# Varying an antibody Fv against a Bacillaceae galectin

A phenylalanine sits in a loop of the target, a galectin from Bacillaceae, between a glutamate and a glycine. Nearby strands add a mixture of aromatic, aliphatic and charged side chains to the site.

Target sequence: MLTEADAFRKDGFITVVLFGRLPTPCDEVVVLGYYPANEFGPARVFLREGRKPGMENMFCIQTLGKIWSINRIIPDRYSPIVEIYINDQLVREIRVIEFTELGFHNLH

Starting antibody Fv: VH: QITLKESGPTLVKPTQTLTLTCTVSGFSLKYHAVHWIRQPPGKALEWLGVIKYNGNTRYNAAFMSRLTITKDNSKNQVVLTMNNMDPVDTATYYCARFGHRGLYFAYWGQGTLVTVSS VL: DIQMTQSPSSLSASVGDRVTITCKASQDIDDDLAWYQQKPGKAPKLLIYDASTRVTGVPDRFSGSGYGTDFTFTISSLQPEDIATYFCQQGKDRRFTFGQGTKLEIK

Predicted structure:
């Protein structure tokens, strides 16, 4: 379950930062892939959320699982957003915030 | 949910200009390309062209002299203009979008049949 | 342009039969091939992309294979609802070309 998603560009790389909580202790989240934009669509991150391998048929304690965090770096100079997919479903479109170094500091 | 829908005239006379509008929902034209594809009755699909998220276009060479694709991001509309229509251009016209992976058309409009005859 | 040639152009089979359709590319397209199903009066439906990857929700009786120039689409056990035209599409050169289609009928 995705709870927070942020994206920042610095020096032609997007850093994607994702946070969430697993539905149960028997679940996991795995990054399947992440890709820069192409001429037809934006940068994308693909996740799988589901039962850990070997736990598909096991009883699971009915309590919330762990908080999870994922960081990935995508080489991308121009995608304005990152799309987040979990189990082949689009769950979030996040705006890429341009991290720019100010040439001159504003004096106050 | 991602949807695309074609609208425009269903009958066009030879030499006239065809204008079709694709109205999209469930995604932003600021971030996604939209393609136009046609299918003459009983024949194979023909890719016509694409408008990319940045507004740049690419056309099938066979049609590029008379084909223009434009868009309005705020209206969620992509517009196909094809000049000098001929009876051989009679076809069902689709707008389509790629799926989330690969370069393959996962989302299609229902299509609109355009008949070109006197 | 990369030409896609399908065979057969039409096919008649019984429910439960294994159906095989082939598509040949005029030049190497790696695995940049998709298979579509189209029923009369409807838009195409993507079934398989990257030659062998099924779209989520597509029944496992549909499969694809191949690499390079020769590609195969298979329905392992034909069902009555599978009556349609099937066609391939290449995307290697980003000038998307389609096969002429194979019309599938039930005996």
């Amino acid at each position: 379950m995705l709870t927070e998603a942020d994206a920042f560009r610095k020096d032609g790389f997007i850093t994607v930062v994702l946070f969430g909580r697993l539905p149960t202790p028997c679940d996991e989240v795995v990054v399947l892939g992440y890709y820069p934009a192409n001429e037809f669509g934006p940068a994308r991150v693909f996740l799988r959320e589901g039962r850990k391998p070997g736990m598909e048929n096991m009883f699971c304690i009915q309590t919330l699982g762990k908080i999870w965090s994922i960081n990935r770096i995508i080489p991308d100079r121009y995608s304005p957003i990152v799309e987040i997919y979990i189990n082949d479903q689009l769950v979030r479109e996040i705006r890429v915030i341009e991290f720019t170094e100010l040439g001159f500091h504003n004096l106050h | 949910q991602i949807t695309l829908k074609e609208s425009g005239p269903t009958l066009v006379k030879p030499t006239q200009t065809l204008t079709l509008t694709c109205t999209v929902s469930g995604f932003s034209l600021k971030y996604h390309a939209v393609h136009w594809i046609r299918q003459p009755p009983g024949k194979a699909l023909e890719w016509l062209g694409v408008i990319k998220y940045n507004g740049n276009t690419r056309y099938n060479a066979a049609f590029m002299s008379r084909l223009t694709i434009t868009k309005d991001n705020s209206k969620n509309q992509v517009v196909l203009t094809m000049n000098n229509m001929d009876p051989v251009d009679t076809a069902t016209y689709y707008c389509a979008r790629f799926g989330h992976r690969g370069l393959y058309f996962a989302y299609w409009g229902q299509g609109t049949l355009v008949t070109v005859s006197s | 342009d990369i030409q896609m040639t399908q065979s057969p152009s039409s096919l008649s089979a019984s429910v439960g039969d294994r159906v095989t359709i082939t598509c040949k590319a005029s030049q190497d397209i790696d695995d940049d091939l998709a298979w579509y199903q189209q029923k009369p009066g409807k838009a195409p439906k993507l079934l398989i992309y990257d030659a062998s990857t099924r779209v989520t929700g597509v029944p496992d009786r549909f499969s694809g294979s191949g690499y390079g120039t020769d590609f195969t689409f298979t329905i392992s056990s034909l069902q009555p609802e599978d009556i349609a035209t099937y066609f391939c599409q290449q995307g290697k050169d980003r000038r998307f070309t389609f096969g002429q289609g194979t019309k599938l009928e039930i005996k």

Binder residues carry H: for the heavy chain or L: for the light chain, and target residues have no prefix. Numbering runs sequentially along each chain, not by an antibody scheme. All structures and outcomes here are computed predictions, unverified by measurement.

## Candidate 1: H:A33L/H:K52A/H:R101L

Taken as a set, H:A33L/H:K52A/H:R101L appeared to disfavor predicted binding. It enlarged a side chain in CDR-H1 and removed positive charges from CDR-H2 and CDR-H3. Neither this candidate nor the start could be placed reliably on the target, so contacts could not explain the result. The start remained the running best.

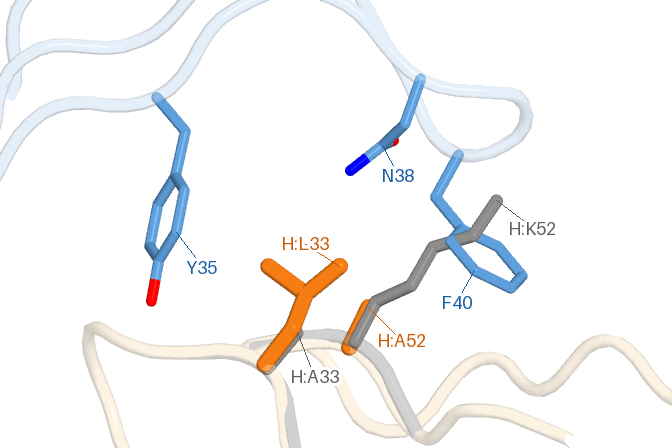
H:A33L/H:K52A near target Y35, N38 and F40, with the old binder laid onto the new pose, old side chains in gray, new ones in orange and target residues in blue. Dashes in these pictures mark polar contacts in a single prediction; the description keeps to bonds found in a majority of the models.

## Candidate 2: H:F98R/H:G99Y

The computed verdict on H:F98R/H:G99Y was a gain. The binder now had a credible pose, with CDR-H3 reaching separate target loops: H:Y99 hydrogen-bonded to D88, and H:R98 lay against F40, though close to the like charge of R44. Tyrosine offers reach and a polar group that glycine lacks, a plausible benefit, although neither mutation was isolated. Both were carried forward.

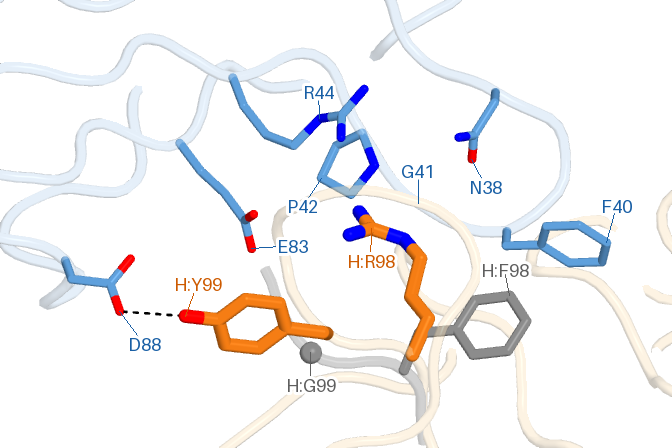
H:F98R/H:G99Y beside target F40, R44, E83 and D88.

## Candidate 3: H:A33I/L:R94K

The affinity of H:A33I/L:R94K was estimated to be far lower than that of the running best. H:A33 had touched F40 and shared a backbone-to-backbone hydrogen bond with it, while L:R94 had rested against E39 and F40. The candidate had no dependable pose. Backbones must come close to bond, so a branched isoleucine may not have fitted, though the lysine could also have contributed.

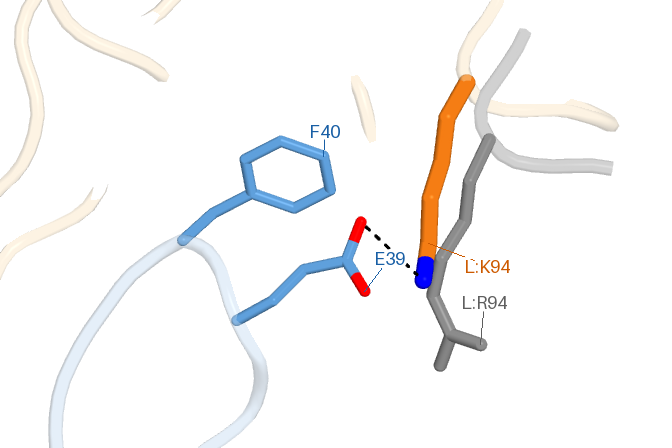
L:R94K beside target E39 and F40.

## Candidate 4: H:Y31L/H:A33K/H:R98N

With H:Y31L/H:A33K/H:R98N, binding dropped sharply, per the model. Previously H:Y31 had leaned on P80 and I81, and both H:A33 and H:R98 had met F40. The new placement was uncertain. Losing an aromatic surface, crowding a lysine against the loop and shortening H:98 were all possible causes.

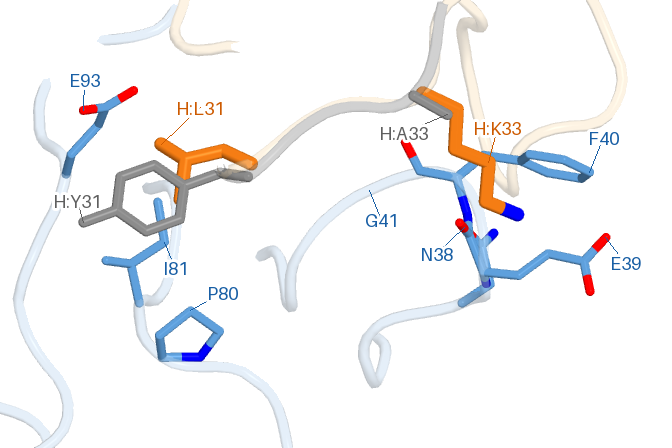
H:Y31L/H:A33K laid onto the earlier design's pose, near target F40, P80 and I81.

## Candidate 5: H:L103G

The H:L103G variant was predicted to be a far worse binder than the running best. The leucine had nestled against F40, and without it no reliable pose emerged. Glycine has no side chain to cover an aromatic ring and also loosens the backbone, so either effect may have unsettled CDR-H3.

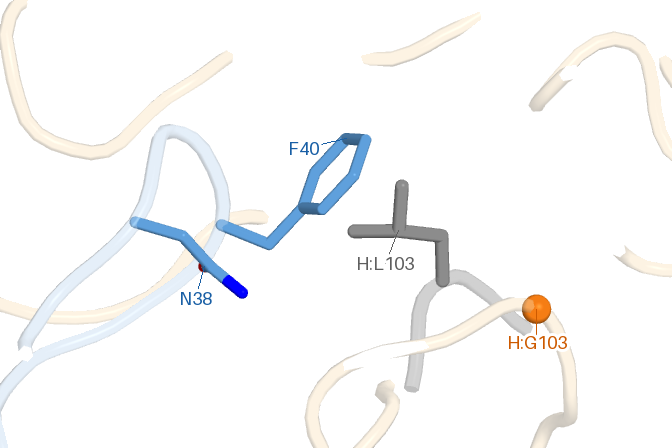
H:L103G beside target N38 and F40.

## Candidate 6: H:Y31V/H:Y53N/H:R101F

Taken together, H:Y31V/H:Y53N/H:R101F appeared to disfavor modelled binding strongly. In the running best, H:Y31 met P80 and I81, H:Y53 only grazed E39 and Y78, and H:R101 lay along F46 while forming a salt bridge with D88. The candidate could not be positioned with confidence. The smaller side chain at H:31 or the missing charge at H:101 might have been responsible, but the effects were not separable.

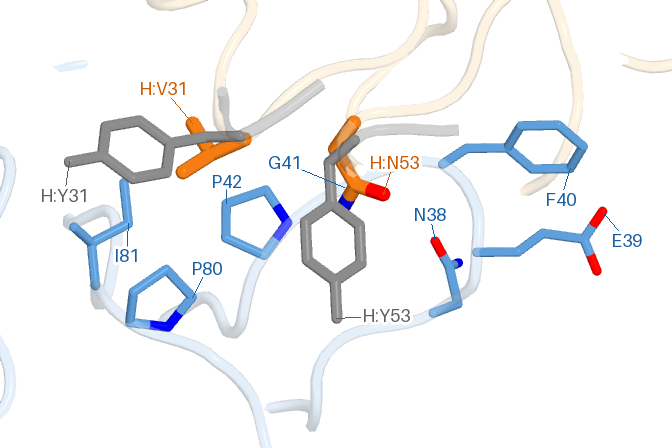
H:Y31V/H:Y53N near target E39, F40, P80 and I81.

## Candidate 7: H:Y53P

For H:Y53P, the predicted verdict was a gain. Where the tyrosine had merely brushed E39 and Y78, proline sat against F40. Its compact nonpolar ring suits an aromatic partner, and its restricted backbone may also have steadied CDR-H2. The mutation joined the running best.

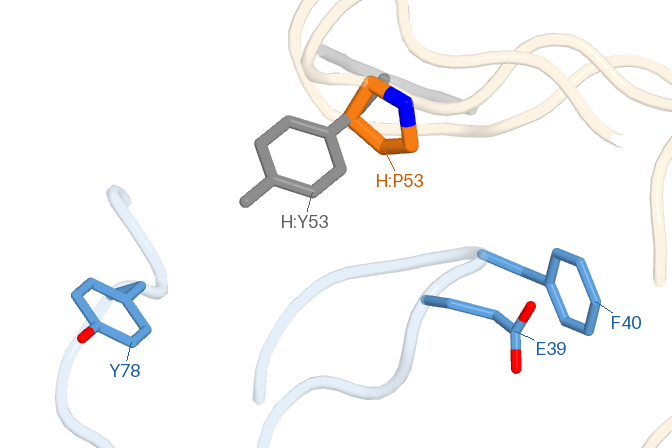
H:Y53P with target E39, F40 and Y78.

## Candidate 8: H:H100R

The estimated affinity of H:H100R fell far below that of the running best. The histidine had fitted against F46 and Y85, hydrogen-bonded to D88 and made a backbone hydrogen bond to R44. Arginine left the pose unresolved. It might seem a natural partner for D88, but its length and its positive charge near R44 probably suited this spot poorly.

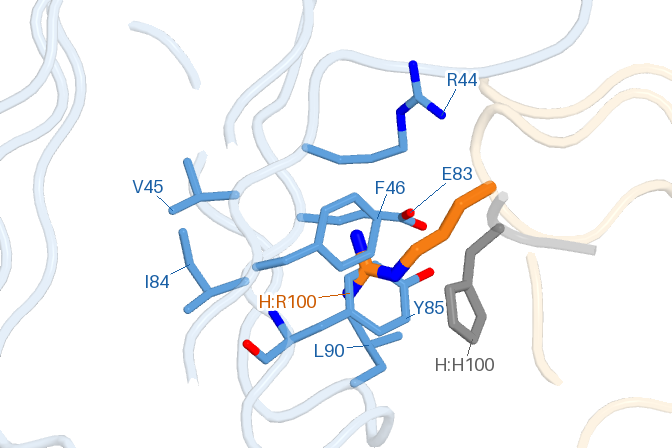
H:H100R laid onto the earlier design's pose, among target R44, F46, E83 and Y85.

## Candidate 9: H:Y31G

When H:Y31G was tried, modelled binding dropped steeply. The tyrosine had covered P80 and I81, and the glycine variant had no trustworthy placement. An aromatic ring is a good match for such a nonpolar patch, so lost packing was a likely cause, perhaps compounded by a more flexible CDR-H1.

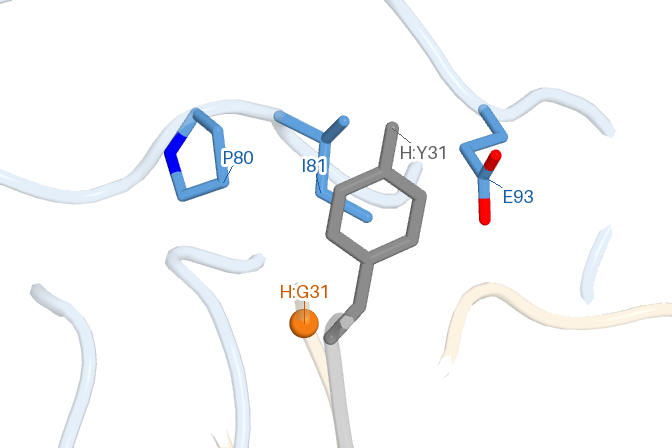
H:Y31G near target P80, I81 and E93.

## Candidate 10: H:A33R/H:P53D/H:L103F

Against this target, H:A33R/H:P53D/H:L103F was modelled as a far worse binder than the running best. Each replaced residue had touched F40, and the candidate lacked a clear pose. Burying charged groups beside a phenyl ring costs them their surrounding water, which made the arginine and aspartate reasonable suspects, though the phenylalanine could have added to the loss.

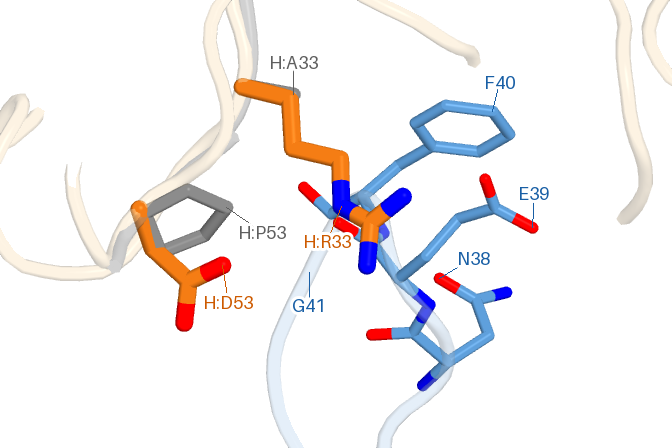
H:A33R/H:P53D laid onto the earlier design's pose, beside target N38, E39, F40 and G41.

## Candidate 11: H:R58N/H:R98L/H:L103F

As a group, H:R58N/H:R98L/H:L103F appeared to favor predicted binding. H:N58 gave up the arginine's salt bridge with E39 and had no lasting target contact. H:L98 and H:F103 both still met F40, but the like-charge pairing of H:98 with R44 was gone. Elsewhere, H:Y31 gained contact with P42 and E93, and H:H32 with E83. Relief of repulsion may have outweighed the lost salt bridge, although this was not tested separately. All three mutations were carried forward.

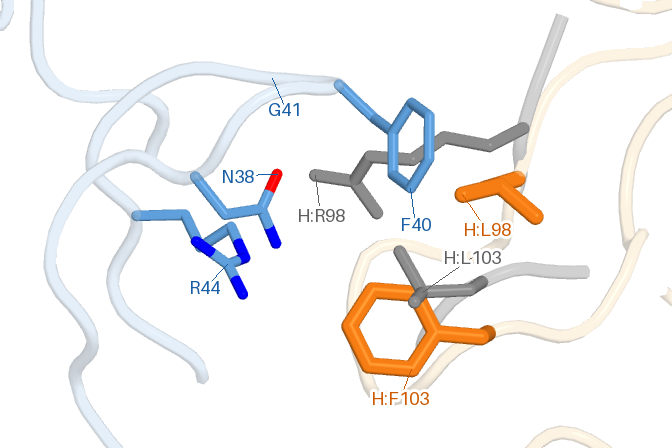
H:R98L/H:L103F near target N38, F40 and R44.

## Candidate 12: H:F103L

The computed verdict on H:F103L was a gain. Both side chains touched F40, and H:R101 actually lost its hydrogen bond and packing with Y35, so the contacts did not explain the improvement. Leucine may simply have fitted better. It was kept, and its advantage suggested that the preceding gain had come from H:R58N, H:R98L or both.

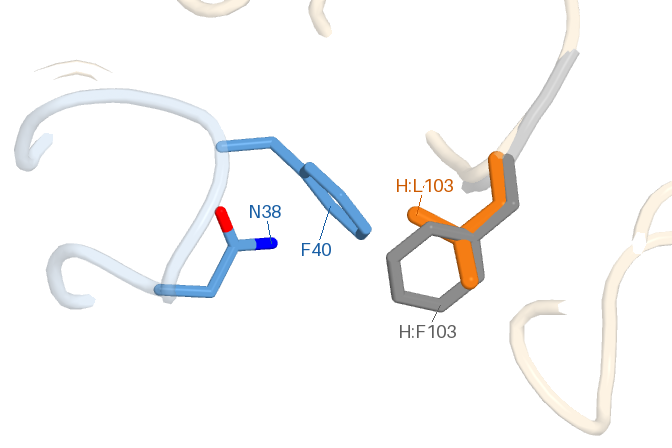
H:F103L beside target N38 and F40.

## Candidate 13: H:L98F

The affinity of H:L98F was estimated to be close to that of the running best. Phenylalanine met F40 as leucine had, while H:Y99 lost its packing against D88. The position seemed to accept either hydrophobic side chain, and H:L98 stayed. Since phenylalanine was the starting residue, this also hinted that H:G99Y had been the useful part of candidate 2.

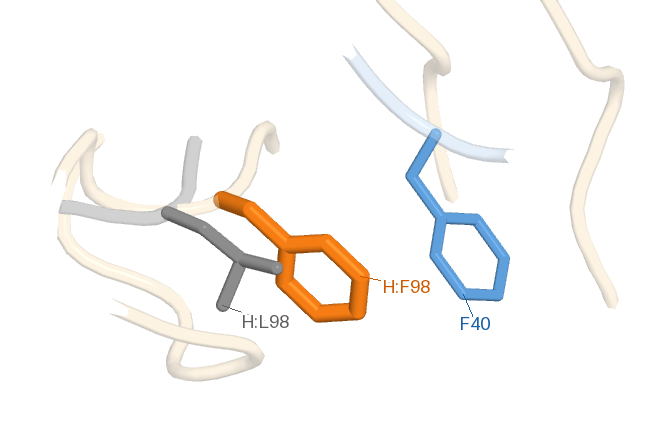
H:L98F beside target F40.

## Candidate 14: H:V50M/H:H100V

With H:V50M/H:H100V, binding fell sharply, per the model. H:M50 retained the valine's contact with F40. H:V100 preserved the backbone hydrogen bond to R44 and the packing with F46 and Y85, but lost the histidine's hydrogen bond and packing with D88. L:T56 also stopped resting against D88. Poorer engagement of that aspartate was a plausible cause, though methionine's extra bulk could have mattered too.

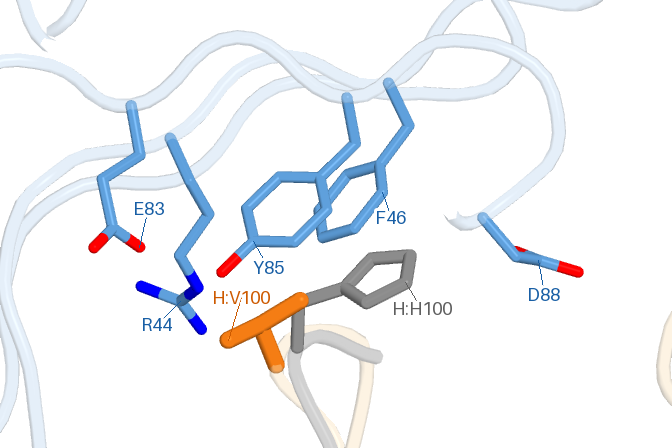
H:H100V among target R44, F46, Y85 and D88.

## Candidate 15: H:A33L/H:Y99G/H:R101M

The H:A33L/H:Y99G/H:R101M variant was predicted to bind far worse than the running best. H:A33 had held the backbone of F40, H:Y99 had touched and hydrogen-bonded to D88, and H:R101 had lain against L32 and F46. No convincing pose remained. Crowding beside F40 and removal of a partner for D88 were both plausible, but neither was isolated.

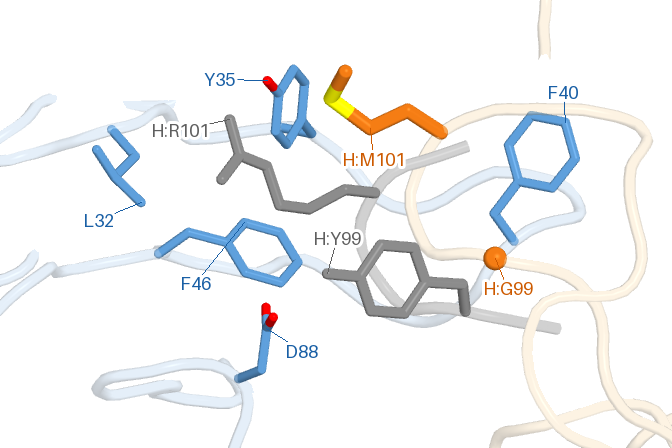
H:Y99G/H:R101M near target L32, Y35, F46 and D88.

## Candidate 16: H:H100W/H:Y107R/L:R94Y

Taken together, H:H100W/H:Y107R/L:R94Y appeared to weaken predicted binding greatly. H:W100 kept the backbone bond to R44 and the contact with F46, and reached Y35, but gave up Y85 and D88. H:R107 hydrogen-bonded to the backbone of D88, where tyrosine had made no persistent contact. L:Y94 still touched F40, but replaced the salt bridge to E39 with a hydrogen bond and packing.

Nearby, H:R101 shifted from F46 to Y35, and H:Y99 and L:T56 lost their packing against D88. The new contacts apparently did not make up for those displaced.

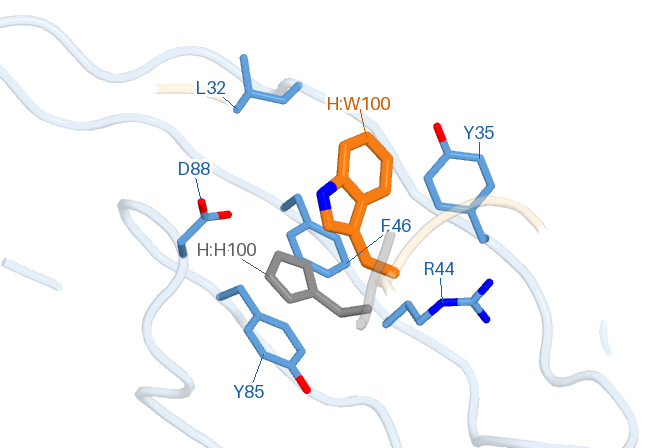
H:H100W among target Y35, R44, F46, Y85 and D88.

## Candidate 17: H:A33I

For H:A33I, the predicted verdict was a large loss. Alanine had sat against F40 with their backbones hydrogen-bonded, whereas isoleucine left no reliable pose. This lone mutation supported the idea that the close approach leaves little room for a side chain. It also agreed with the losses seen in every combination that put a larger residue here.

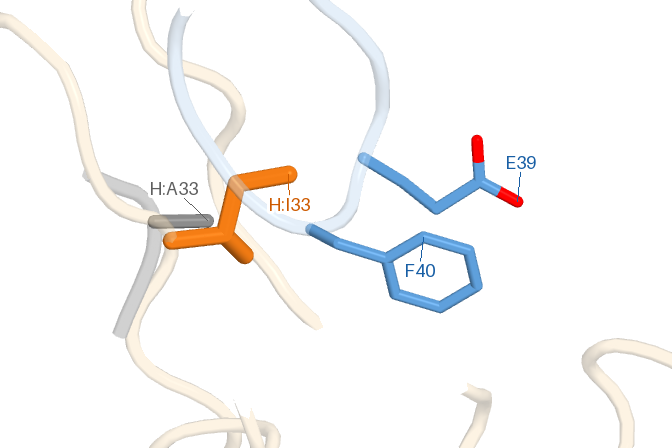
H:A33I beside target E39 and F40.

## Candidate 18: H:V50W/L:F96L

The affinity of H:V50W/L:F96L was estimated to be far below that of the running best. Both H:V50 and L:F96 had bordered F40, and the candidate's placement was uncertain. Tryptophan may have overfilled the space around the ring, leucine may have left part of it uncovered, or both.

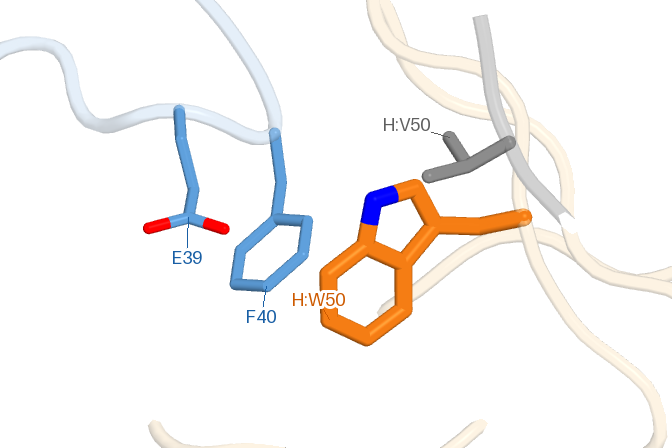
H:V50W beside target E39 and F40.

## The overall best: H:Y53P/H:R58N/H:F98L/H:G99Y

Candidate 12 ranked highest in the series and was predicted to bind far better than the start, with moderate confidence in its modelled interface.

Final sequence: VH: QITLKESGPTLVKPTQTLTLTCTVSGFSLKYHAVHWIRQPPGKALEWLGVIKPNGNTNYNAAFMSRLTITKDNSKNQVVLTMNNMDPVDTATYYCARLYHRGLYFAYWGQGTLVTVSS VL: DIQMTQSPSSLSASVGDRVTITCKASQDIDDDLAWYQQKPGKAPKLLIYDASTRVTGVPDRFSGSGYGTDFTFTISSLQPEDIATYFCQQGKDRRFTFGQGTKLEIK

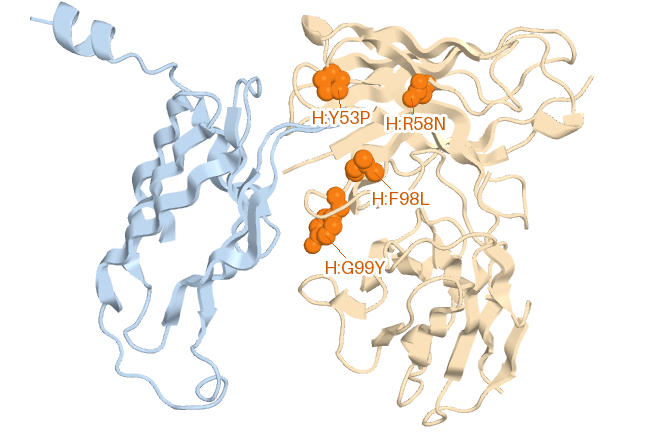
The whole final complex, with the target in pale blue, the binder in pale orange and side chains that differ from the start as orange spheres.

## What this target wants from a binder

Above all, the predictions favored a snug, largely nonpolar pocket for target F40, lined by H:A33, H:H35, H:V50, H:P53, H:L98, H:L103, L:R94 and L:F96. The preferred residues were a small alanine at H:33, proline at H:53, leucine or phenylalanine at H:98, and leucine over both glycine and phenylalanine at H:103. Positive charge found a partner next door, where H:K52 and L:R94 formed salt bridges with E39.

Around D88, the predictions favored hydrogen-bonding side chains, supplied by H:Y99, H:H100 and L:T56. Histidine at H:100 combined that role with packing against F46 and Y85, while H:R97 hydrogen-bonded to Y85 and H:R101 lay along L32 and F46. In CDR-H1, the aromatic H:Y31 covered P80 and I81, and H:H32 touched P42 and hydrogen-bonded to E83.

The predictions argued against enlarging H:A33, replacing H:H100, or cutting H:Y31 or H:L103 back to glycine. On weaker evidence from combined mutations, they also disfavored extra bulk at H:50 and a positive charge at H:98, close to target R44.